# An antibody Fv against an HxlR family regulator

The starting design is an antibody Fv set against an HxlR family transcriptional regulator from Halobacteriales. Its heavy chain reaches from the target's strands onto the neighbouring helices, while its light chain sits on helical surface. All structures and binding effects described here are predicted, not measured.

Target sequence: MTDGDASCGQTSDSRQLRRATAILGRKWHPVLLHTLIVDGPLGFNDMKARVDGISDKVLSEALDDLQESGLVARDVIDDKPVRVEYSLTTAGADLGPIIDALQSWSRDHLTEGQPPT

Starting design: VH: EVQLVQSGAEVKKPGESLKISCKGSGYDSKNFWIGWVRQMPGKGLEWMGMILLAEGASRYSPSFQGQVTISADKSITTAYLQWSSLKASDTAMYYCARNYGGTAYGPLDPWGQGTLVTVSS VL: DIVMTQTPLSSPVTLGQPASISCRSSQSLLLSLEITFLSWLQQRPGQPPRLLIYKASNRASGVPDRFSGSGAGTDFTLKISRVEAEDVGVYYCMQTYQIPQTFGGGTKVEIK

Predicted starting complex, target first:
Amino acid sequence: MTDGDASCGQTSDSRQLRRATAILGRKWHPVLLHTLIVDGPLGFNDMKARVDGISDKVLSEALDDLQESGLVARDVIDDKPVRVEYSLTTAGADLGPIIDALQSWSRDHLTEGQPPT
Amino acid sequence: EVQLVQSGAEVKKPGESLKISCKGSGYDSKNFWIGWVRQMPGKGLEWMGMILLAEGASRYSPSFQGQVTISADKSITTAYLQWSSLKASDTAMYYCARNYGGTAYGPLDPWGQGTLVTVSS
Amino acid sequence: DIVMTQTPLSSPVTLGQPASISCRSSQSLLLSLEITFLSWLQQRPGQPPRLLIYKASNRASGVPDRFSGSGAGTDFTLKISRVEAEDVGVYYCMQTYQIPQTFGGGTKVEIK
């Protein structure tokens, strides 16, 4: 059995990886997805409290990006008072094992900076 | 209080179809996962699959893929488990349960009361 | 598939004495090395399962403090410090880390 894609089709595989890294390569996107995997669904302020160092503007923009990418859903909850929740879509939830692998790899191979002497 | 209420017990013959339901109440969000779990008489728990109500997107255990259909009606916060052709070996208690906190990775809490399905000739 | 192995299969216990149930997963359940998607369930006779412990060690709301969970990675333990008559039933560990989500085979706790 021959490999039918031995010609020009070989370079198209990098396109899928580049599409994935366009999402996961953004500074806050994997962090926010991980937060929702662990503790979701969450409101905006709860998300911010769990993600150290993120500004309101950056958080809002990142959540918008994740919604537009189809990874996060935003729900208006008809509660008293009305509130907003962010949760994972099926596509977002499917990233769980990938994000876990990135964290494991980073812990094994990347070292935190040493404290100043 | 968050509750899951399942449809009543069923007595069926082999070859018949069946659809049982799991309705949630006390929830503020429609974007959460419902899992289905089988317990055969005298046996342990078996995870069958789950569904995200808002999307109607389901995930199946390989052991049950193609054997049952998991579906949802998000407008009434209800998940369904369906057989096109029951077998005697489908005789079991069937539970639904919500992933706690509304994530696919959360533990199963709360649980429905169970639906006993008896399939005999 | 992640296989969850429970021991013992049966644990007859004298009232007021401790009970200990073991669960071993075939793969690490550690997400980010800080979170474990391992839970413990209790099923009393004739009742649906009930969540006792989540994330390996956190007690669910309304669960008495005589129940405790511990462990990480692949080895987990549920302890009941002083068994009461209401603790009779079958206990299951469960992982929700990977699909299919899987249960241990169960441990029957009964009063001798």
């Amino acid at each position: 059995m021959t490999d039918g894609d031995a010609s020009c089709g070989q370079t198209s595989d990098s396109r899928q990886l580049r599409r994935a890294t366009a999402i996961l390569g953004r500074k806050w996107h994997p962090v926010l997805l991980h937060t929702l995997i662990v503790d979701g669904p969450l409101g905006f302020n709860d998300m911010k409290a769990r993600v150290d160092g993120i500004s309101d503007k950056v958080l809002s923009e990142a959540l918008d990006d994740l919604q537009e990418s189809g990874l996060v859903a935003r729900d208006v909850i008809d509660d008293k008072p009305v509130r907003v929740e962010y949760s994972l879509t099926t596509a977002g939830a499917d990233l769980g094992p990938i994000i876990d692998a990135l964290q494991s790899w980073s812990r094994d191979h990347l070292t935190e900076g040493q404290p100043p002497t | 209080e968050v509750q899951l209420v399942q449809s009543g017990a069923e007595v069926k013959k082999p070859g018949e179809s069946l659809k049982i339901s799991c309705k949630g109440s006390g929830y503020d969000s429609k974007n959460f996962w419902i899992g289905w779990v089988r317990q055969m008489p005298g046996k342990g728990l078996e995870w069958m699959g789950m569904i995200l109500l808002a999307e109607g997107a389901s995930r199946y255990s390989p052991s049950f893929q193609g054997q049952v259909t998991i579906s949802a009606d998000k407008s009434i916060t209800t998940a369904y488990l369906q057989w096109s052709s029951l077998k005697a070996s489908d005789t079991a208690m069937y539970y639904c349960a919500r992933n706690y906190g509304g994530t696919a990775y959360g533990p199963l809490d709360p649980w429905g009361q169970g639906t006993l399905v008896t399939v005999s000739s | 598939d992640i296989v969850m192995t429970q021991t013992p299969l049966s644990s007859p216990v004298t009232l007021g004495q401790p009970a200990s149930i073991s669960c071993r997963s075939s793969q690490s359940l550690l997400l980010s090395l800080e979170i474990t998607f391992l839970s413990w369930l209790q099923q009393r006779p004739g009742q649906p399962p009930r969540l006792l412990i989540y994330k390996a060690s956190n007690r669910a709301s309304g669960v008495p403090d005589r129940f405790s969970g511990s462990g990480a990675g692949t080895d987990f333990t549920l302890k009941i410090s002083r068994v009461e008559a209401e603790d009779v039933g079958v206990y299951y560990c469960m992982q929700t880390y990977q699909i299919p989500q899987t249960f241990g085979g169960g441990t029957k706790v009964e009063i001798k």

Numbering runs sequentially along each chain rather than by an antibody scheme. Each design is built on and compared with the reference, the best design so far, which is initially the starting Fv.

## The strands and central helices

The first design carries heavy p.Asp28Val in CDR-H1. The aspartate rests against target Ile77 and pairs with Arg83, but also lies near the like-charged Asp79. With valine, the Fv is expected to bind about as tightly, and the reference stands. Only the Ile77 contact remains, so losing a salt bridge may offset relief from repulsion.

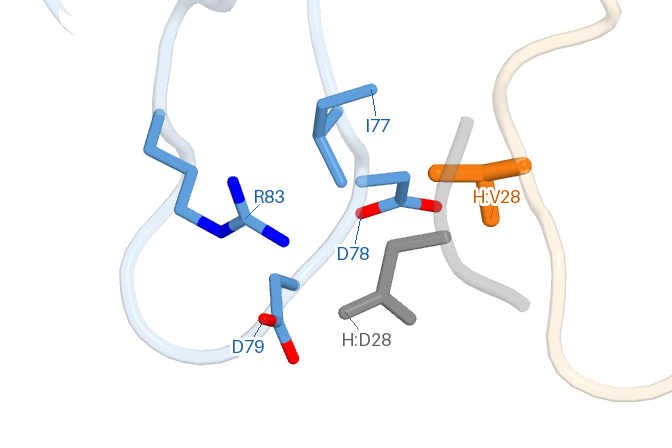
Heavy p.Asp28Val, with the old side chain gray, the new one orange, and target Ile77, Asp78, Asp79 and Arg83 blue. These views use one predicted model apiece and draw its polar contacts as dashes; only those that persist from model to model count as bonds in the text.

Heavy p.Tyr105Met replaces a CDR-H3 tyrosine that lies against target Ile37 and Gly96 and hydrogen-bonds to the Ala93 backbone. Predicted binding deteriorates. The complex cannot be modelled reliably, so I can only infer that the flexible methionine misses the ring's shape or its hydroxyl.

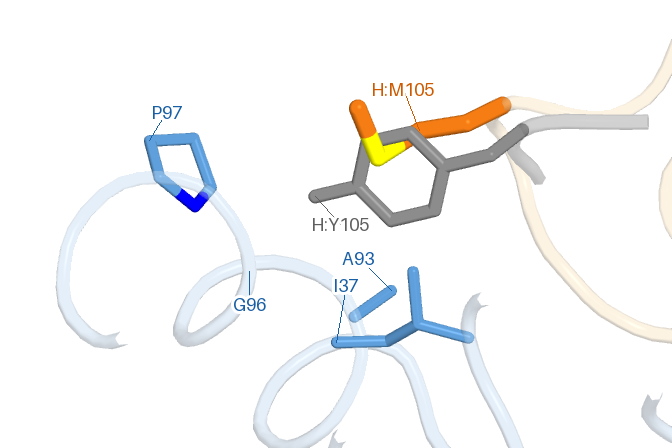
Heavy p.Tyr105Met beside target Ile37, Ala93, Gly96 and Pro97.

The next design combines heavy p.Ala57Leu in CDR-H2 with light p.Lys55Arg in CDR-L2. The alanine touches target Thr90, and the lysine forms a salt bridge with target Asp39. Grafting both onto the reference greatly loosens its predicted grip. No trustworthy placement emerges; either larger side chain might crowd the interface, but neither can be blamed alone.

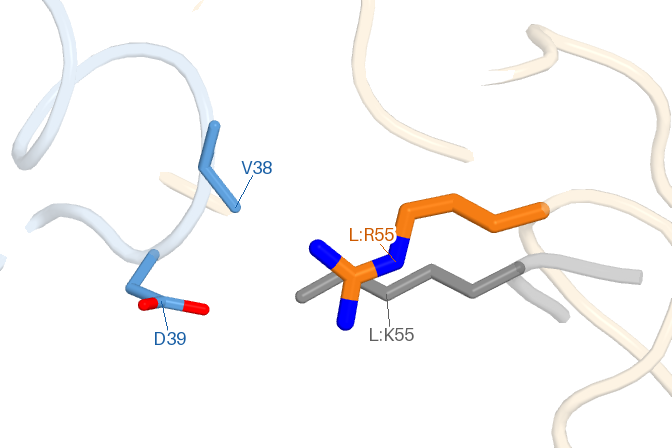
Light p.Lys55Arg beside target Val38 and Asp39.

In CDR-L1, light p.Leu31Tyr replaces a leucine that leans only on target Asp100. With tyrosine, the Fv is expected to bind more tightly, and this becomes the reference. The ring keeps that contact, reaches target Ile37, Val38 and Gly96, and hydrogen-bonds to the Gly96 backbone. It probably helps by spanning two helices, covering nonpolar surface while anchoring its hydroxyl.

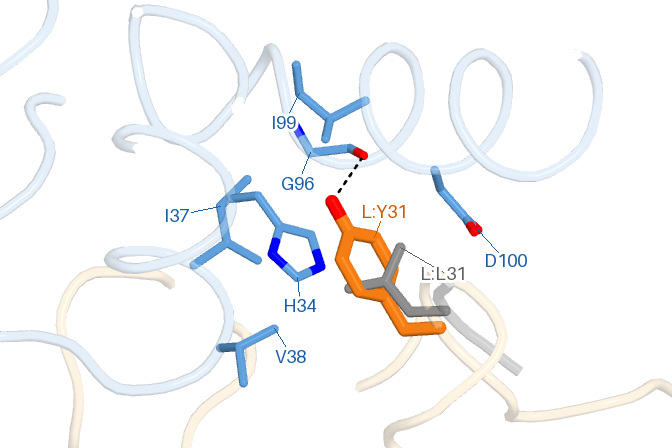
Light p.Leu31Tyr among target Ile37, Val38, Gly96 and Asp100.

## Around the target's aspartates

Heavy p.Asp28Lys reverses the charge of a residue that, in this reference, hydrogen-bonds to the target Asp78 backbone and still sits near Asp79. Computed binding improves, and the lysine is carried forward. It lies along target Ile77 and Asp78 and forms a salt bridge with Asp79. Where valine merely removes the negative charge, lysine plausibly adds attraction to this acidic stretch.

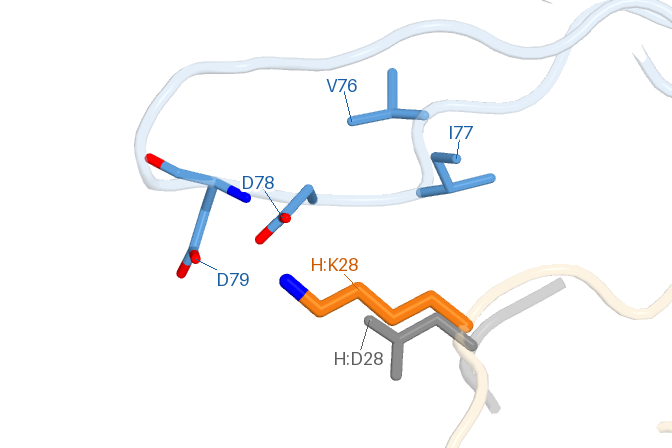
Heavy p.Asp28Lys beside target Ile77, Asp78 and Asp79.

Heavy p.Arg59Tyr changes the CDR-H2 arginine that pairs with target Asp94. The modelled grip is essentially unchanged, so arginine stays. Tyrosine hydrogen-bonds to the same aspartate, suggesting that a neutral donor can stand in for the charge here.

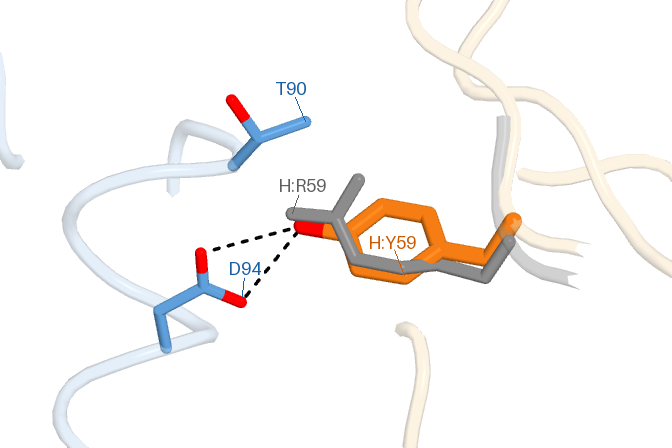
Heavy p.Arg59Tyr beside target Thr90 and Asp94.

Light p.Tyr31Leu puts leucine back in place of the ring that contacts target Ile37, Val38, Gly96 and Asp100. With this substitution, the Fv is expected to bind far less tightly. Leucine reaches only Asp100, and contacts elsewhere go too, including the bridge from heavy Lys28 to target Asp79. The tyrosine, which stays, may help seat the whole Fv.

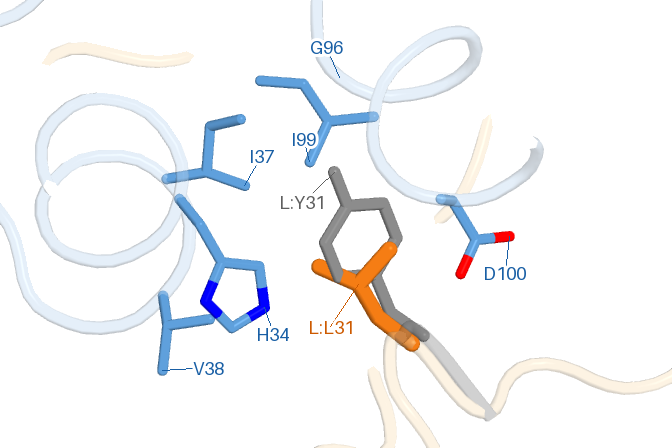
Light p.Tyr31Leu among target Ile37, Val38, Gly96 and Asp100.

Next door, light p.Leu30Val shortens a side chain that only grazes target Asp100. Predicted binding remains comparable, and the reference is kept. Valine is just as peripheral, which probably explains the indifference.

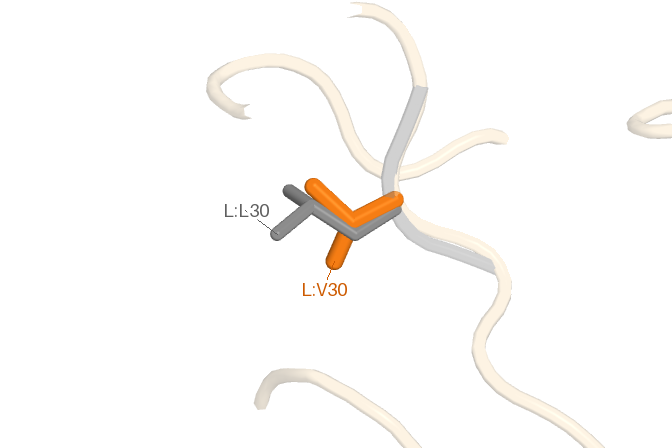
Light p.Leu30Val, with no target residue close enough to be drawn.

## CDR-H3 and CDR-L2

Heavy p.Gly102Arg puts a long, charged side chain into CDR-H3, where glycine skims target Gly40, Pro41, Ser87, Leu88 and Ala93. Adding it to the reference sharply loosens the computed grip. Arginine finds no stable partner, while heavy Lys28, Asn31 and Thr103 lose contacts with target Asp79, Leu88 and Ile37, respectively. I suspect that accommodating it shifts the heavy-chain loops.

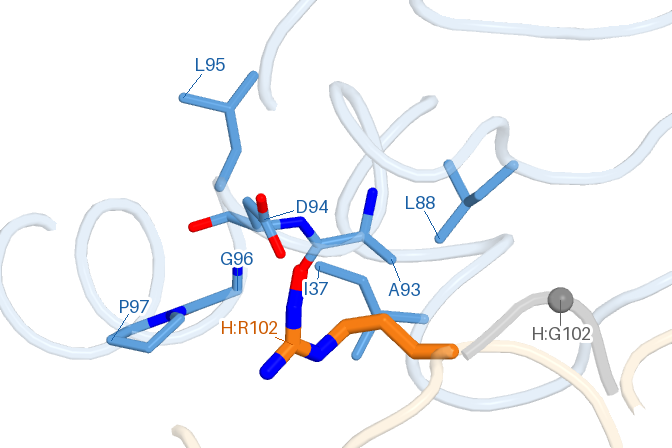
Heavy p.Gly102Arg near target Ile37, Leu88, Ala93 and Asp94.

Light p.Lys55Tyr exchanges a lysine that here both pairs with target Asp39 and hydrogen-bonds to the Val38 backbone. With tyrosine, weaker binding is expected. The ring only brushes Val38, and several heavy-chain contacts rearrange. Unlike at heavy position 59, tyrosine supplies no replacement hydrogen bond, which likely accounts for the cost.

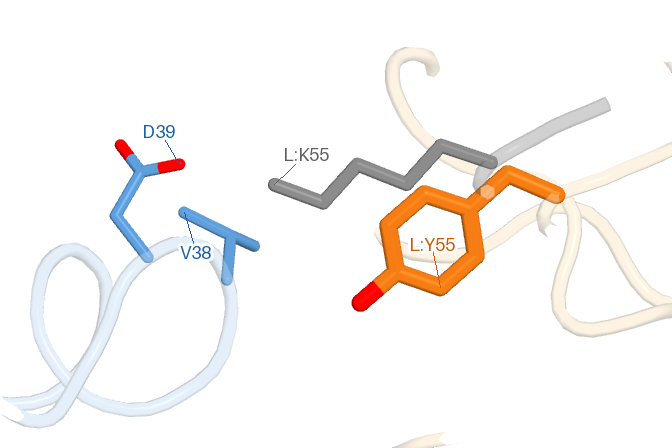
Light p.Lys55Tyr beside target Val38 and Asp39.

Heavy p.Gly102Tyr places a ring at the glycine that passes lightly over target Ser87, Leu88 and Ala93. Modelled binding deteriorates. Tyrosine makes no lasting target contact, heavy Thr103 leaves target Leu88, and the bridge to target Asp79 is lost. Since charged and aromatic replacements both fare worse, the loop probably needs glycine's small size or backbone freedom.

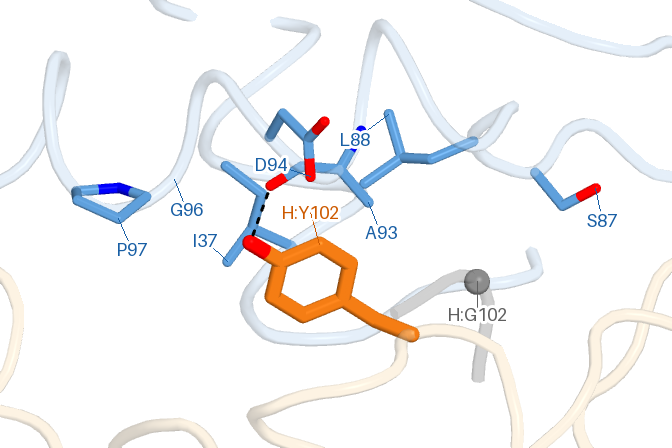
Heavy p.Gly102Tyr near target Ile37, Ser87, Leu88 and Ala93.

## CDR-L1 and the other flanking loops

Light p.Ser32Asn alters a serine that touches and hydrogen-bonds to target His34, while its backbone bonds to target Asp100. Grafting in asparagine loosens the predicted grip. Yet those interactions persist, asparagine also reaches target Gln103, and light Glu34 gains a hydrogen bond to target His34. The contacts do not explain this result.

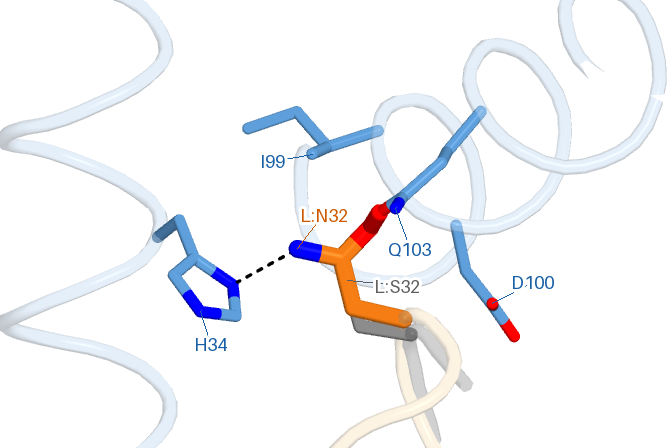
Light p.Ser32Asn beside target His34, Asp100 and Gln103.

Heavy p.Leu52His comes together with light p.Lys55Trp. The CDR-H2 leucine covers target Thr89 and Thr90, while the lysine holds target Val38 and Asp39. With both substitutions, the Fv is expected to bind less tightly. Histidine retains only Thr90, tryptophan scarcely reaches Val38, and light Ser32 loses target His34. Losing the lysine's polar bonds could be enough, as the tyrosine design suggests, but the two effects cannot be separated.

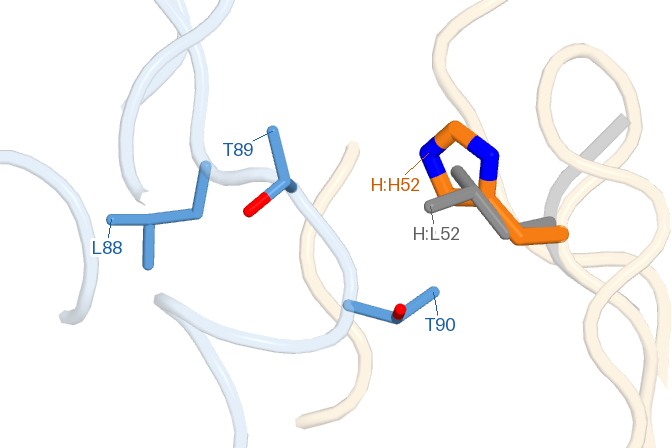
Heavy p.Leu52His beside target Leu88, Thr89 and Thr90.

Light p.Leu33Asn swaps a leucine lying against target Arg107 for a polar residue of similar size. Computed binding remains comparable, and leucine stays. Asparagine keeps that contact, so hydrophobicity seems unnecessary here. The bridge from heavy Lys28 to target Asp79 disappears without evident cost, suggesting that this exact pairing is dispensable.

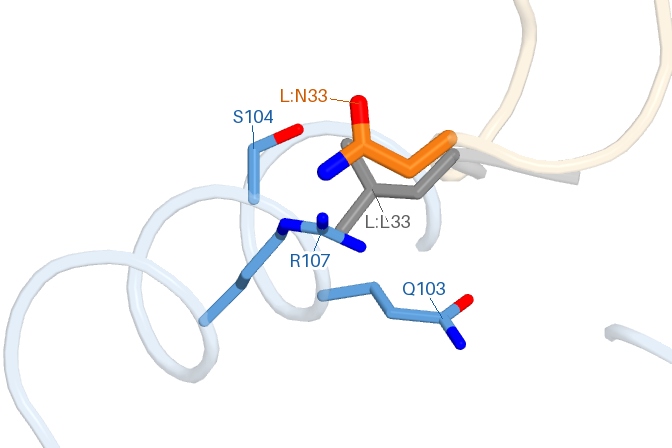
Light p.Leu33Asn beside target Gln103, Ser104 and Arg107.

Another design pairs heavy p.Asn31His in CDR-H1 with light p.Phe37Ile in CDR-L1. The asparagine hydrogen-bonds to target Ser87 and the Leu88 backbone, and the phenylalanine touches target Val38. Together they leave the modelled grip about the same, and neither is kept. Histidine settles against target Ala73, while isoleucine has no consistent partner. The old contacts may be modest contributors, or the changes may compensate for each other.

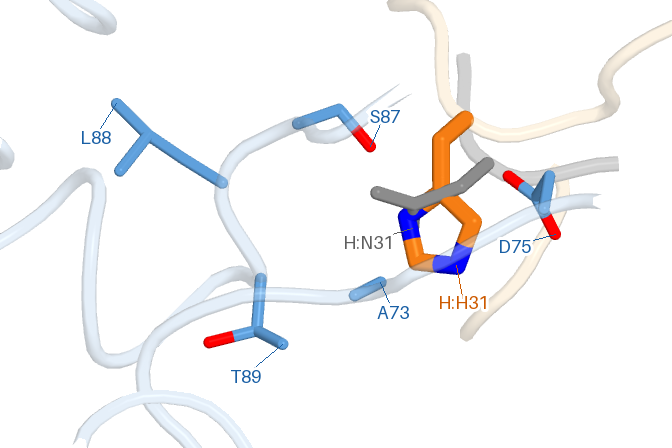
Heavy p.Asn31His near target Ala73, Ser87 and Leu88.

Light p.Ile35Val and light p.Ala60Leu change a CDR-L1 isoleucine touching target Val38 and a CDR-L2 alanine with no persistent target contact. With this pair, the Fv is expected to bind more tightly, and both enter the reference. Valine still meets Val38, and leucine remains unengaged. Light Ser32 and Tyr97 gain contact with target Gln103 and Asp100, respectively, while heavy Lys28 and Thr103 lose some contacts. A subtle reseating is possible, but the contacts give no clear explanation, and neither substitution earns the credit alone.

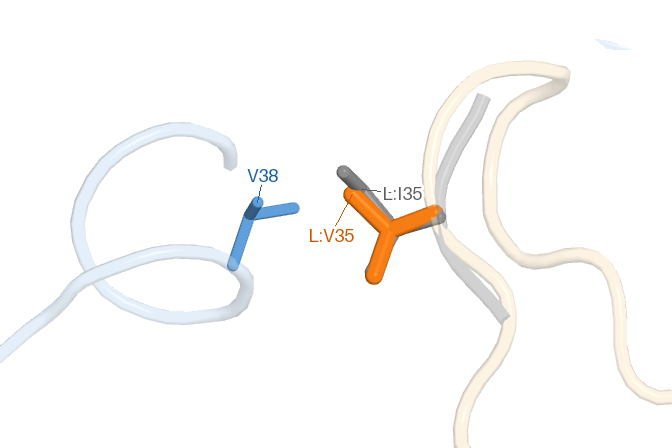
Light p.Ile35Val beside target Val38.

## The whole interface

The best design of the series carries heavy p.Asp28Lys with light p.Leu31Tyr, p.Ile35Val and p.Ala60Leu. Its predicted binding is far better than that of the start, and its interface is modelled with confidence.

Final design: VH: EVQLVQSGAEVKKPGESLKISCKGSGYKSKNFWIGWVRQMPGKGLEWMGMILLAEGASRYSPSFQGQVTISADKSITTAYLQWSSLKASDTAMYYCARNYGGTAYGPLDPWGQGTLVTVSS VL: DIVMTQTPLSSPVTLGQPASISCRSSQSLLYSLEVTFLSWLQQRPGQPPRLLIYKASNRLSGVPDRFSGSGAGTDFTLKISRVEAEDVGVYYCMQTYQIPQTFGGGTKVEIK

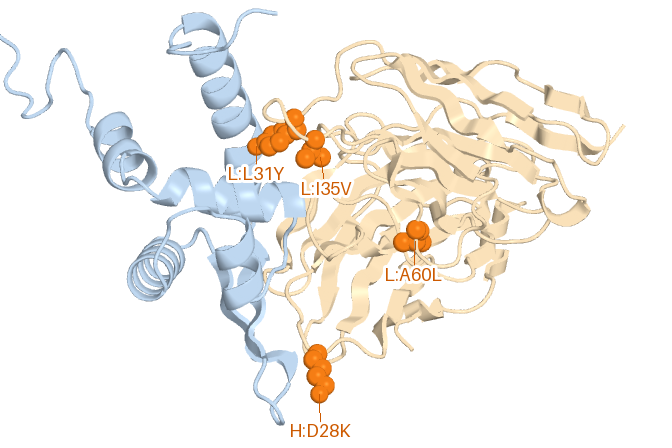
The final complex, with the target pale blue, the Fv pale orange, and side chains that differ from the start as orange spheres.

The predictions most clearly favor tyrosine at light position 31, covering target Ile37 and Val38 and bonding to the Gly96 backbone. Heavy Tyr105, which also meets target Ile37, is preferred over methionine. Around this aromatic centre, the target's acidic patches suit lysine at light position 55, facing target Asp39, and at heavy position 28, whose salt bridge in the final model is with target Asp78. At heavy position 59, either arginine or tyrosine serves target Asp94.

Heavy Trp33, Leu52, Glu55 and Ala57 surround target Thr90, although no design isolates their contributions. Light positions 30 and 33 tolerate the substitutions tried, and valine suffices at light position 35, at least alongside light Leu60. The predictions argue against bulky residues at heavy Gly102, aromatic replacements for light Lys55, and asparagine in place of light Ser32, even though it adds contacts.